A methionine on one of its helices marks the binding site of the target, an ADF-H domain-containing protein from leotiomyceta. Nonpolar, aromatic and charged residues from that helix and from nearby strands and loops surround it. The binder is a 63-residue minibinder with two helices.

Target sequence: MQDIIVAEPPPPSHNPSQSNHQHQDDKTKLDMASESRLYTFSTSTTEKLRKFRLSTSRAKDPQAPIKQDQIDKKTLEISQADDETYTKVQDIADELPEHAPRFVLLSYPLTLASGRLSVPYVMLYYLPVTTNAEMRMLYAGAKELMRNTAEVNKIIEITEAEDLDDIEEKLKGDA

Starting binder: SKMTREERRKELERFFGRMKKEYVKEVKKSVVKFKSEEDLEKYVDNEKKYFKKKLSKNYLGEQ

Backbone model:
């Protein structure tokens, strides 16, 4: 049973109130802990993700925010990789590492063929072809958790920074 | 809030099942091609074996 687990990372102080769970005590924690105990998000990271999501829903100019997150392979903590929020796709393309994967959260103002403005909010699942099997498995295992935690409903898979040159086509291809 | 060691082991087994499904999809989409489904499955199972050993050591306290 590959259930949805509301994956708030457990805090070091073991405060169950941060889990935001229903209250069948041990059973609920076991269901929530199955994925969250494997990967962790600090309170700071969770708050940054929440603020990022809120900022994308209010973006009215054409330069909506972009950030990159990563998994620490030693601790399995998921956090913002560079403490930067970008506003141009070229800037994140220049900063993506050639040989390390990233989760990239991106909001992109897009004028559809109908003339309507759309601001899709997506995750780019960036895995360079040089990524080793361990890192590929770590990111594959966290993919759904990251989608749920960042509250995106669309994932675009890319393997190189140059894939961002076609981002508008990739965003429209899901319509 | 504390899981038993057996509960953590079961959590990892569910995780590896989900991870394998996603990883197989990624391998099939990669530029690396396999001669057969059997060769692909052996590759994935071998990589999963080493990853599982490392993860159990680092996060389940099995040293």
């Amino acid at each position: 049973m590959q259930d949805i687990i509301v994956a708030e990372p457990p805090p070091p102080s073991h405060n169950p109130s941060q889990s935001n769970h229903q209250h069948q005590d041990d059973k609920t924690k076991l269901d929530m802990a199955s994925e969250s105990r494997l990967y962790t998000f600090s309170t700071s990271t969770t708050e940054k993700l929440r603020k990022f999501r809120l900022s994308t829903s209010r973006a009215k100019d054409p330069q909506a925010p972009i950030k990159q997150d990563q998994i620490d392979k030693k601790t399995l903590e998921i956090s913002q990789a560079d403490d930067e929020t970008y506003t141009k796709v070229q800037d994140i393309a220049d900063e993506l590492p050639e040989h390390a994967p990233r989760f990239v959260l991106l909001s992109y103002p897009l004028t559809l063929a109908s003339g309507r403005l759309s601001v899709p909010y997506v995750m780019l699942y960036y895995l360079p072809v040089t990524t080793n099997a361990e890192m590929r498995m770590l990111y594959a295992g966290a993919k759904e958790l990251m989608r749920n935690t960042a509250e995106v409903n669309k994932i675009i898979e890319i393997t190189e920074a140059e894939d961002l040159d076609d981002i508008e086509e990739k965003l429209k291809g899901d319509a | 809030s504390k899981m038993t060691r057996e509960e953590r082991r079961k959590e990892l087994e569910r995780f590896f099942g989900r991870m394998k499904k996603e990883y197989v999809k990624e391998v099939k989409k990669s530029v690396v091609k396999f001669k057969s489904e059997e060769d692909l499955e052996k590759y994935v199972d071998n990589e999963k074996k080493y990853f599982k050993k490392k993860l159990s050591k680092n996060y389940l306290g099995e040293q």

All structures and outcomes here come from computation, not from an assay. Each design makes one or two replacements in the running best and is compared with it. The starting binder is the first running best, and it cannot be placed on the target with confidence.

## Design 1: Glu11Tyr and Lys54Phe

The variant carrying Glu11Tyr in helix 1 and Lys54Phe in helix 2 is predicted to be an impaired binder. Both replacements exchange a charge for an aromatic ring. Neither binder has a reliable placement, so contacts cannot explain the decline, and neither replacement can be blamed alone. The pair is dropped.

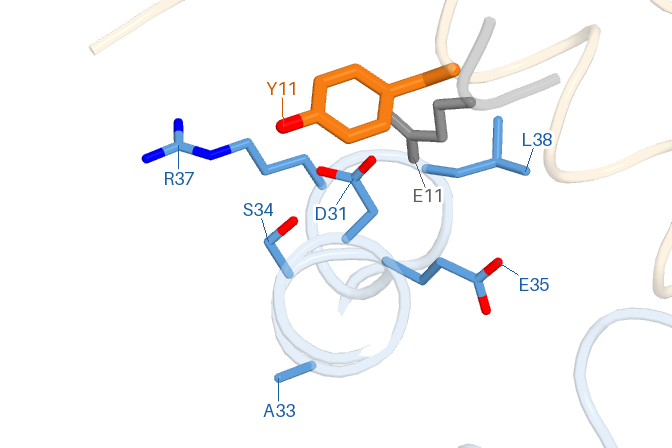
Glu11Tyr near target Ser34, Glu35, Arg37 and Leu38, with the old side chain in gray, the new one in orange and target residues in blue. Here and below, any dashes link polar atoms that lie close in one sampled model; the discussion ignores those that don't recur across predictions.

## Design 2: Glu7Gln and Tyr23His

Glu7Gln and Tyr23His, both in helix 1, together appear detrimental to predicted binding. The first removes a negative charge, and the second substitutes a smaller, more polar ring. The position of the binder remains uncertain and the two effects cannot be separated. The starting binder stays the running best.

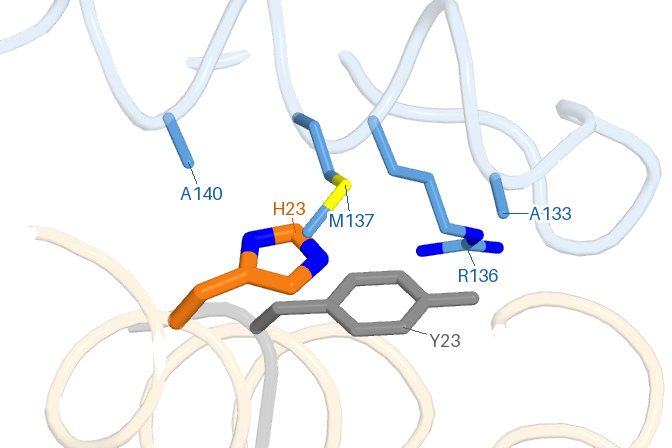
Tyr23His with target Ala133, Arg136, Met137 and Ala140.

## Design 3: Phe15Gln

When Phe15Gln is introduced into helix 1 of the running best, predicted binding declines. There are no dependable contacts to compare. Exchanging an aromatic ring for a polar amide may remove nonpolar surface needed for folding or for meeting the target. Phe15 is retained.

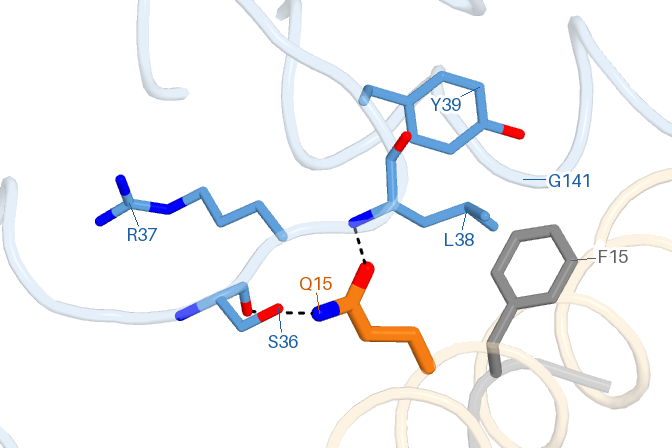
Phe15Gln with target Arg37, Leu38, Tyr39 and Gly141.

## Design 4: Arg18Phe

Grafting Arg18Phe onto the running best leaves its modelled grip on the target essentially unchanged. An aromatic ring takes the place of a positive charge in helix 1, but the binder still finds no definite position. The replacement is not adopted.

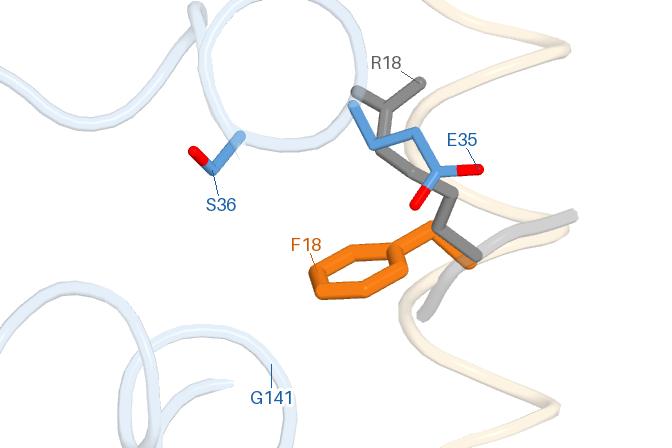
Arg18Phe near target Glu35, Ser36 and Gly141, with the old binder laid onto the new pose.

## Design 5: Phe51Lys

The binder is altered by Phe51Lys in helix 2, and its predicted grip is thereby loosened. Both placements are too uncertain to supply an explanation. One possibility is that this position needs a nonpolar side chain, since a lysine charge is costly to bury. The replacement is discarded.

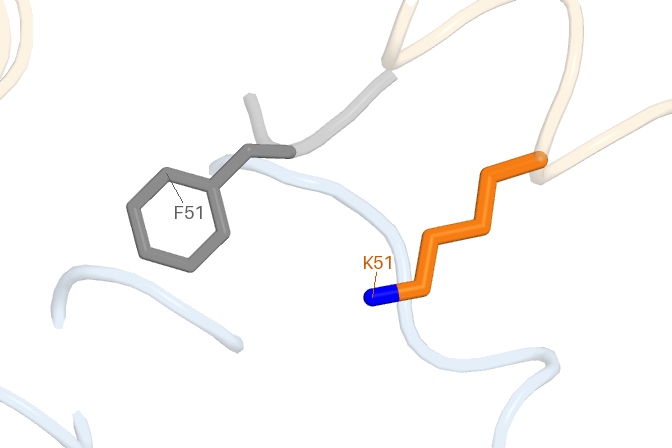
Phe51Lys, with the old binder laid onto the new pose and no target residue close enough to be drawn.

## Design 6: Glu47Pro

Glu47Pro is expected to leave the binder less able to bind the target. Proline lacks the backbone amide hydrogen that helical hydrogen bonding requires, so it may distort helix 2. This is an inference from general chemistry, as neither complex is resolved with confidence. Glu47 stays.

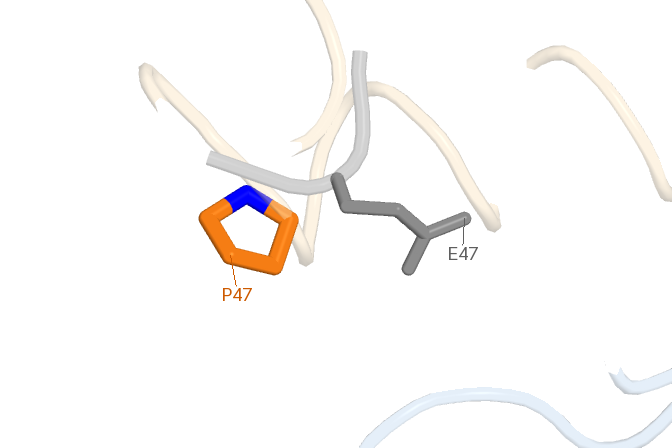
Glu47Pro, with the old binder laid onto the new pose and no target residue near enough to show.

## Design 7: Glu7Asp and Lys48Gln

The variant with Glu7Asp and Lys48Gln is computed to be a roughly equivalent binder. The first replacement shortens an acidic side chain in helix 1. The second removes a charge from helix 2 while keeping the position polar. The pair does not settle the binder on the target and is not carried forward.

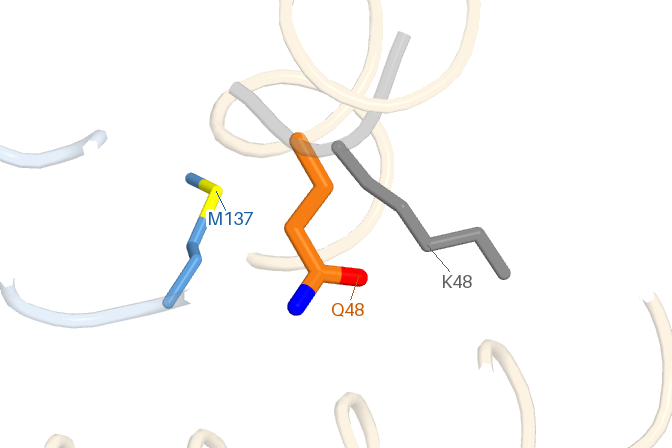
Lys48Gln beside target Met137.

## Design 8: Glu26Met

Glu26Met appears inconsequential for predicted binding. A flexible nonpolar side chain replaces an acid in helix 1, with no trustworthy contacts before or after. The starting binder remains the running best.

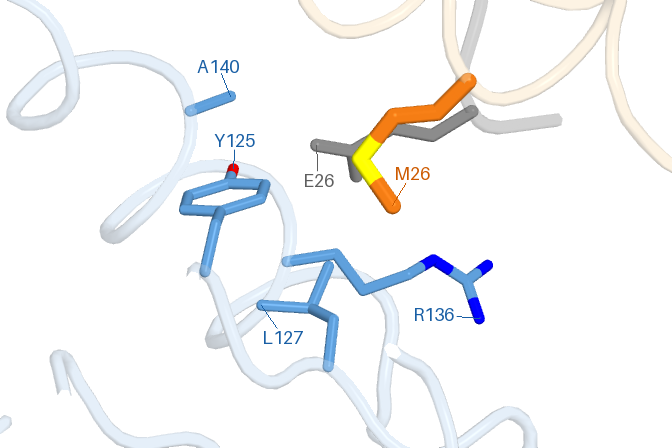
Glu26Met with target Tyr125, Leu127, Arg136 and Ala140.

## Design 9: Lys33Arg and Lys54Arg

When Lys33Arg and Lys54Arg are introduced together, predicted binding improves. The binder now takes a confident position on the target. Its Arg54, in helix 2, forms a salt bridge with target Glu134, while its Arg33, in a loop, makes no consistent target contact.

Both replacements preserve a positive charge, but arginine spreads that charge over a flat guanidinium group well suited to pairing with a carboxylate. The contacts make Arg54 the likelier contributor, although no variant tests it alone. Both replacements enter the running best.

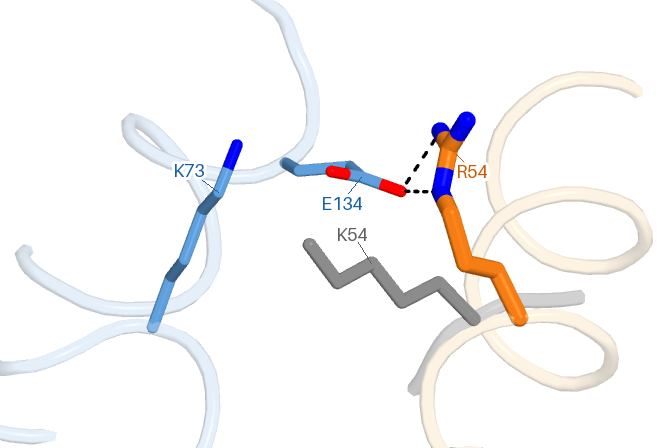
Lys54Arg with target Lys73 and Glu134.

## Design 10: Lys48Met

Grafting Lys48Met onto helix 2 of the running best greatly improves its predicted grip. Binder Lys48 only grazes target Met137, whereas Met48 packs against it. Methionine has a similar reach to lysine but no charge, which probably lets it lie against this nonpolar side chain without the cost of stripping water from an ammonium group.

The binder also repositions. Its Phe15 gains contact with target Tyr39, its Met19 meets target Leu138, and its Glu26 forms a salt bridge with target Lys143. In exchange, binder Glu11, Glu47 and Tyr59 lose their contacts with target Arg37, Ala133 and Leu76, respectively. The large gain may therefore reflect a better fit across the interface as well as the local change. This design becomes the running best.

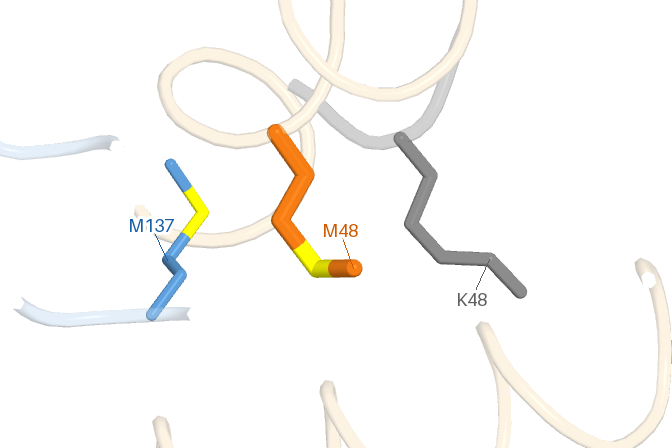
Lys48Met beside target Met137.

## Design 11: Phe51Leu

The binder is altered by Phe51Leu, and its modelled grip is thereby tightened. Phe51 in helix 2 rests against target Glu134 and Leu138. Leu51 keeps both contacts and also reaches target Met137. A smaller, branched side chain seems to fit this stretch of target helix better than a rigid ring, while retaining the nonpolar character that lysine lacked in design 5.

The pose adjusts as well. Binder Arg54 gains a hydrogen bond to the backbone of target Lys73, and binder Glu26 no longer sits close to the like charge of target Glu157. Either change may contribute. Leu51 is carried forward.

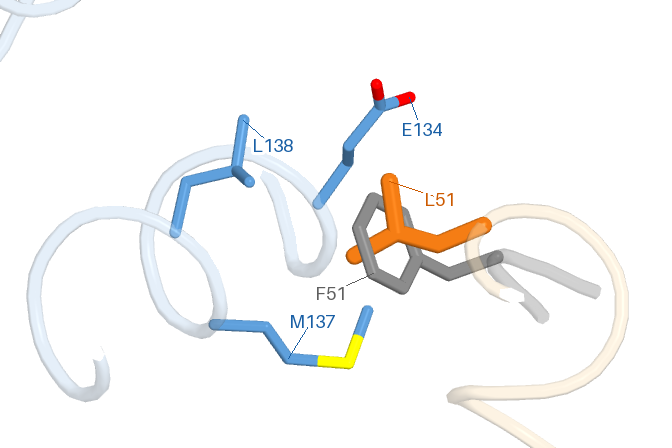
Phe51Leu with target Glu134, Met137 and Leu138.

## Design 12: Met3Leu and Tyr59Phe

Met3Leu with Tyr59Phe is expected to leave the binder about as able to bind as the running best. Met3, in a binder loop, has no lasting target contact, whereas Leu3 lies against target Arg37. In helix 2, Phe59 keeps the contact that Tyr59 makes with target Leu38 and adds one with Arg37.

The binder shifts, however, and its Phe15 loses contact with target Leu76. The gains and the loss may offset each other. Neither replacement is kept.

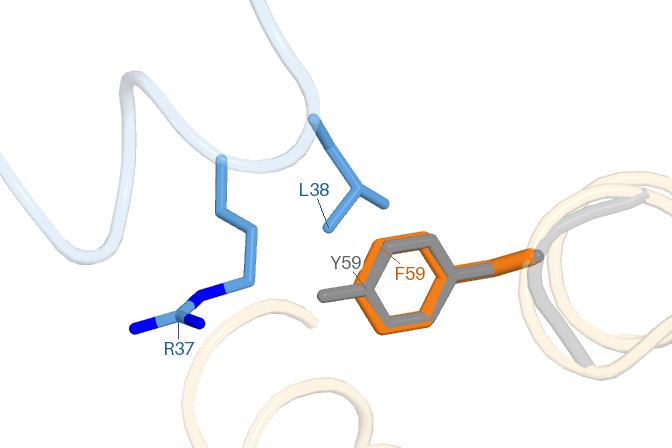
Tyr59Phe with target Arg37 and Leu38, with the old binder laid onto the new pose.

## Design 13: Tyr59Phe

The variant with Tyr59Phe alone is predicted to be an equivalent binder. Either ring packs against target Leu38, which suggests that the tyrosine hydroxyl adds little. The Arg37 contact of design 12 does not recur, so it may depend on Met3Leu or the accompanying shift. The running best keeps Tyr59.

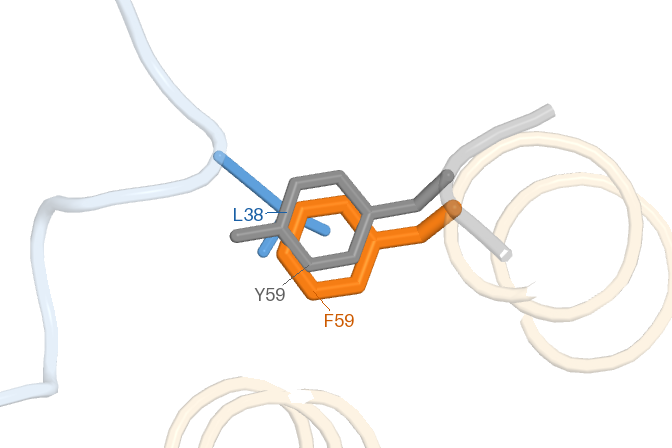
Tyr59Phe beside target Leu38.

## Design 14: Leu51Val

Leu51Val appears to matter little for computed binding. In a shifted pose, the shorter valine still touches target Glu134 and Met137 but no longer reaches Leu138. Leucine and valine share the Met137 contact that phenylalanine lacks, which suggests that it counts for more here than contact with Leu138. Leu51 is retained.

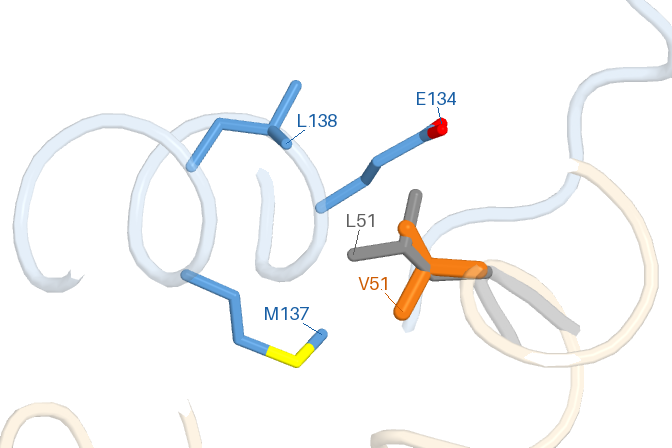
Leu51Val with target Glu134, Met137 and Leu138, with the old binder laid onto the new pose.

## Design 15: Arg14Gln

When Arg14Gln is introduced into helix 1, predicted binding holds steady. Binder Arg14 has no persistent partner on the target, and Gln14 merely brushes target Ser34, so the position seems peripheral. The pose moves and binder Phe15 again parts from target Leu76, without an evident penalty. The replacement is not adopted.

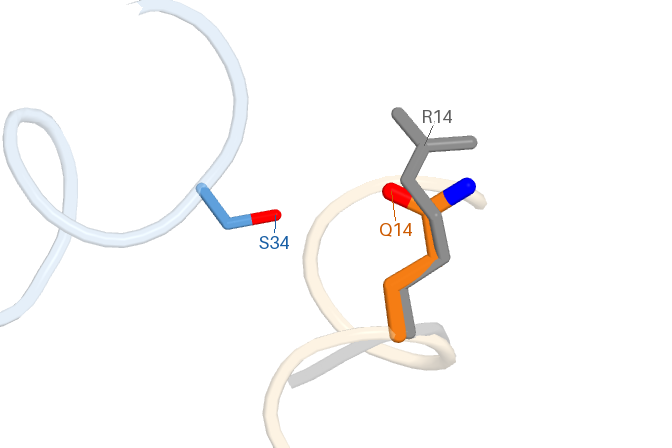
Arg14Gln near target Ser34, with the old binder laid onto the new pose.

## Design 16: Glu22Ser

Grafting Glu22Ser onto the running best leaves its predicted grip much as it was. Both side chains at this helix 1 position lie against target Ala140, and the serine also forms a hydrogen bond to that residue's backbone as the pose shifts. The new bond brings no clear gain, perhaps because it only replaces hydrogen bonds to water. Glu22 stays.

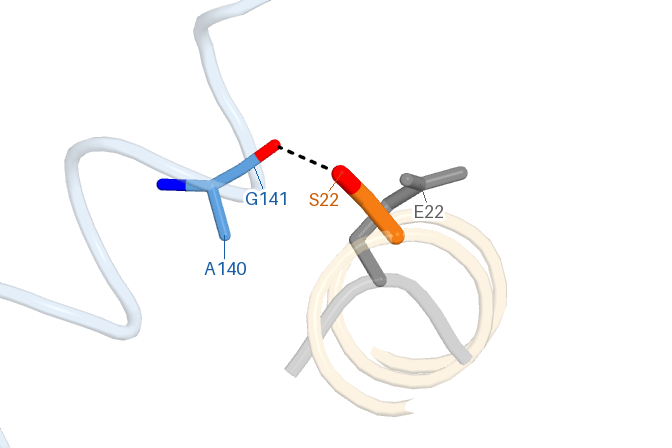
Glu22Ser with target Ala140 and Gly141.

## The overall best

Design 11 is the overall best, carrying Lys33Arg, Lys48Met, Phe51Leu and Lys54Arg. It is predicted to bind far better than the starting binder, and its modelled interface is confident.

Final binder: SKMTREERRKELERFFGRMKKEYVKEVKKSVVRFKSEEDLEKYVDNEMKYLKKRLSKNYLGEQ

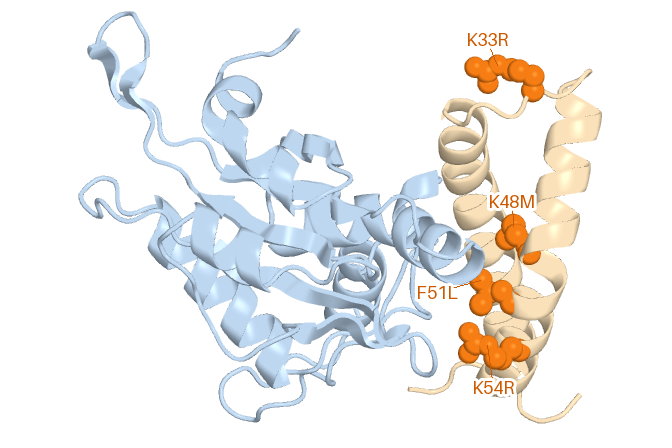
The whole final complex, with the target in pale blue, the binder in pale orange and the side chains that differ from the start as orange spheres.

## What the target wants from a binder

The predictions favor nonpolar packing around target Met137 and Leu138. The clearest evidence is for methionine at binder position 48 and a branched aliphatic side chain, leucine or valine, at 51. From helix 1, binder Met19 covers target Met137, Leu138 and Gly141, while binder Tyr23 rests on target Arg136 and Met137.

A second patch, around target Leu38, Tyr39 and Leu76, takes the hydrophobic side chains of binder Leu12, Phe15, Leu55 and Tyr59. Phenylalanine serves equally well at 59. Positions 12, 19 and 55 are untested, so their roles rest on modelled contacts alone.

Polar partners complete the interface. The predictions favor arginine at binder position 54, pairing with target Glu134 and the backbone of Lys73, although it is introduced only together with Arg33. Binder Lys29 forms a salt bridge with target Glu157, and binder Glu26 hydrogen-bonds to target Tyr125. Positions 14 and 22 tolerate the neutral polar replacements tried.

The predictions disfavor lysine at binder positions 48 and 51, and the bulkier phenylalanine at 51. Glutamine at 15 and proline at 47 are also best avoided, though these, like lysine at 51, are tested only in a binder with no reliable placement.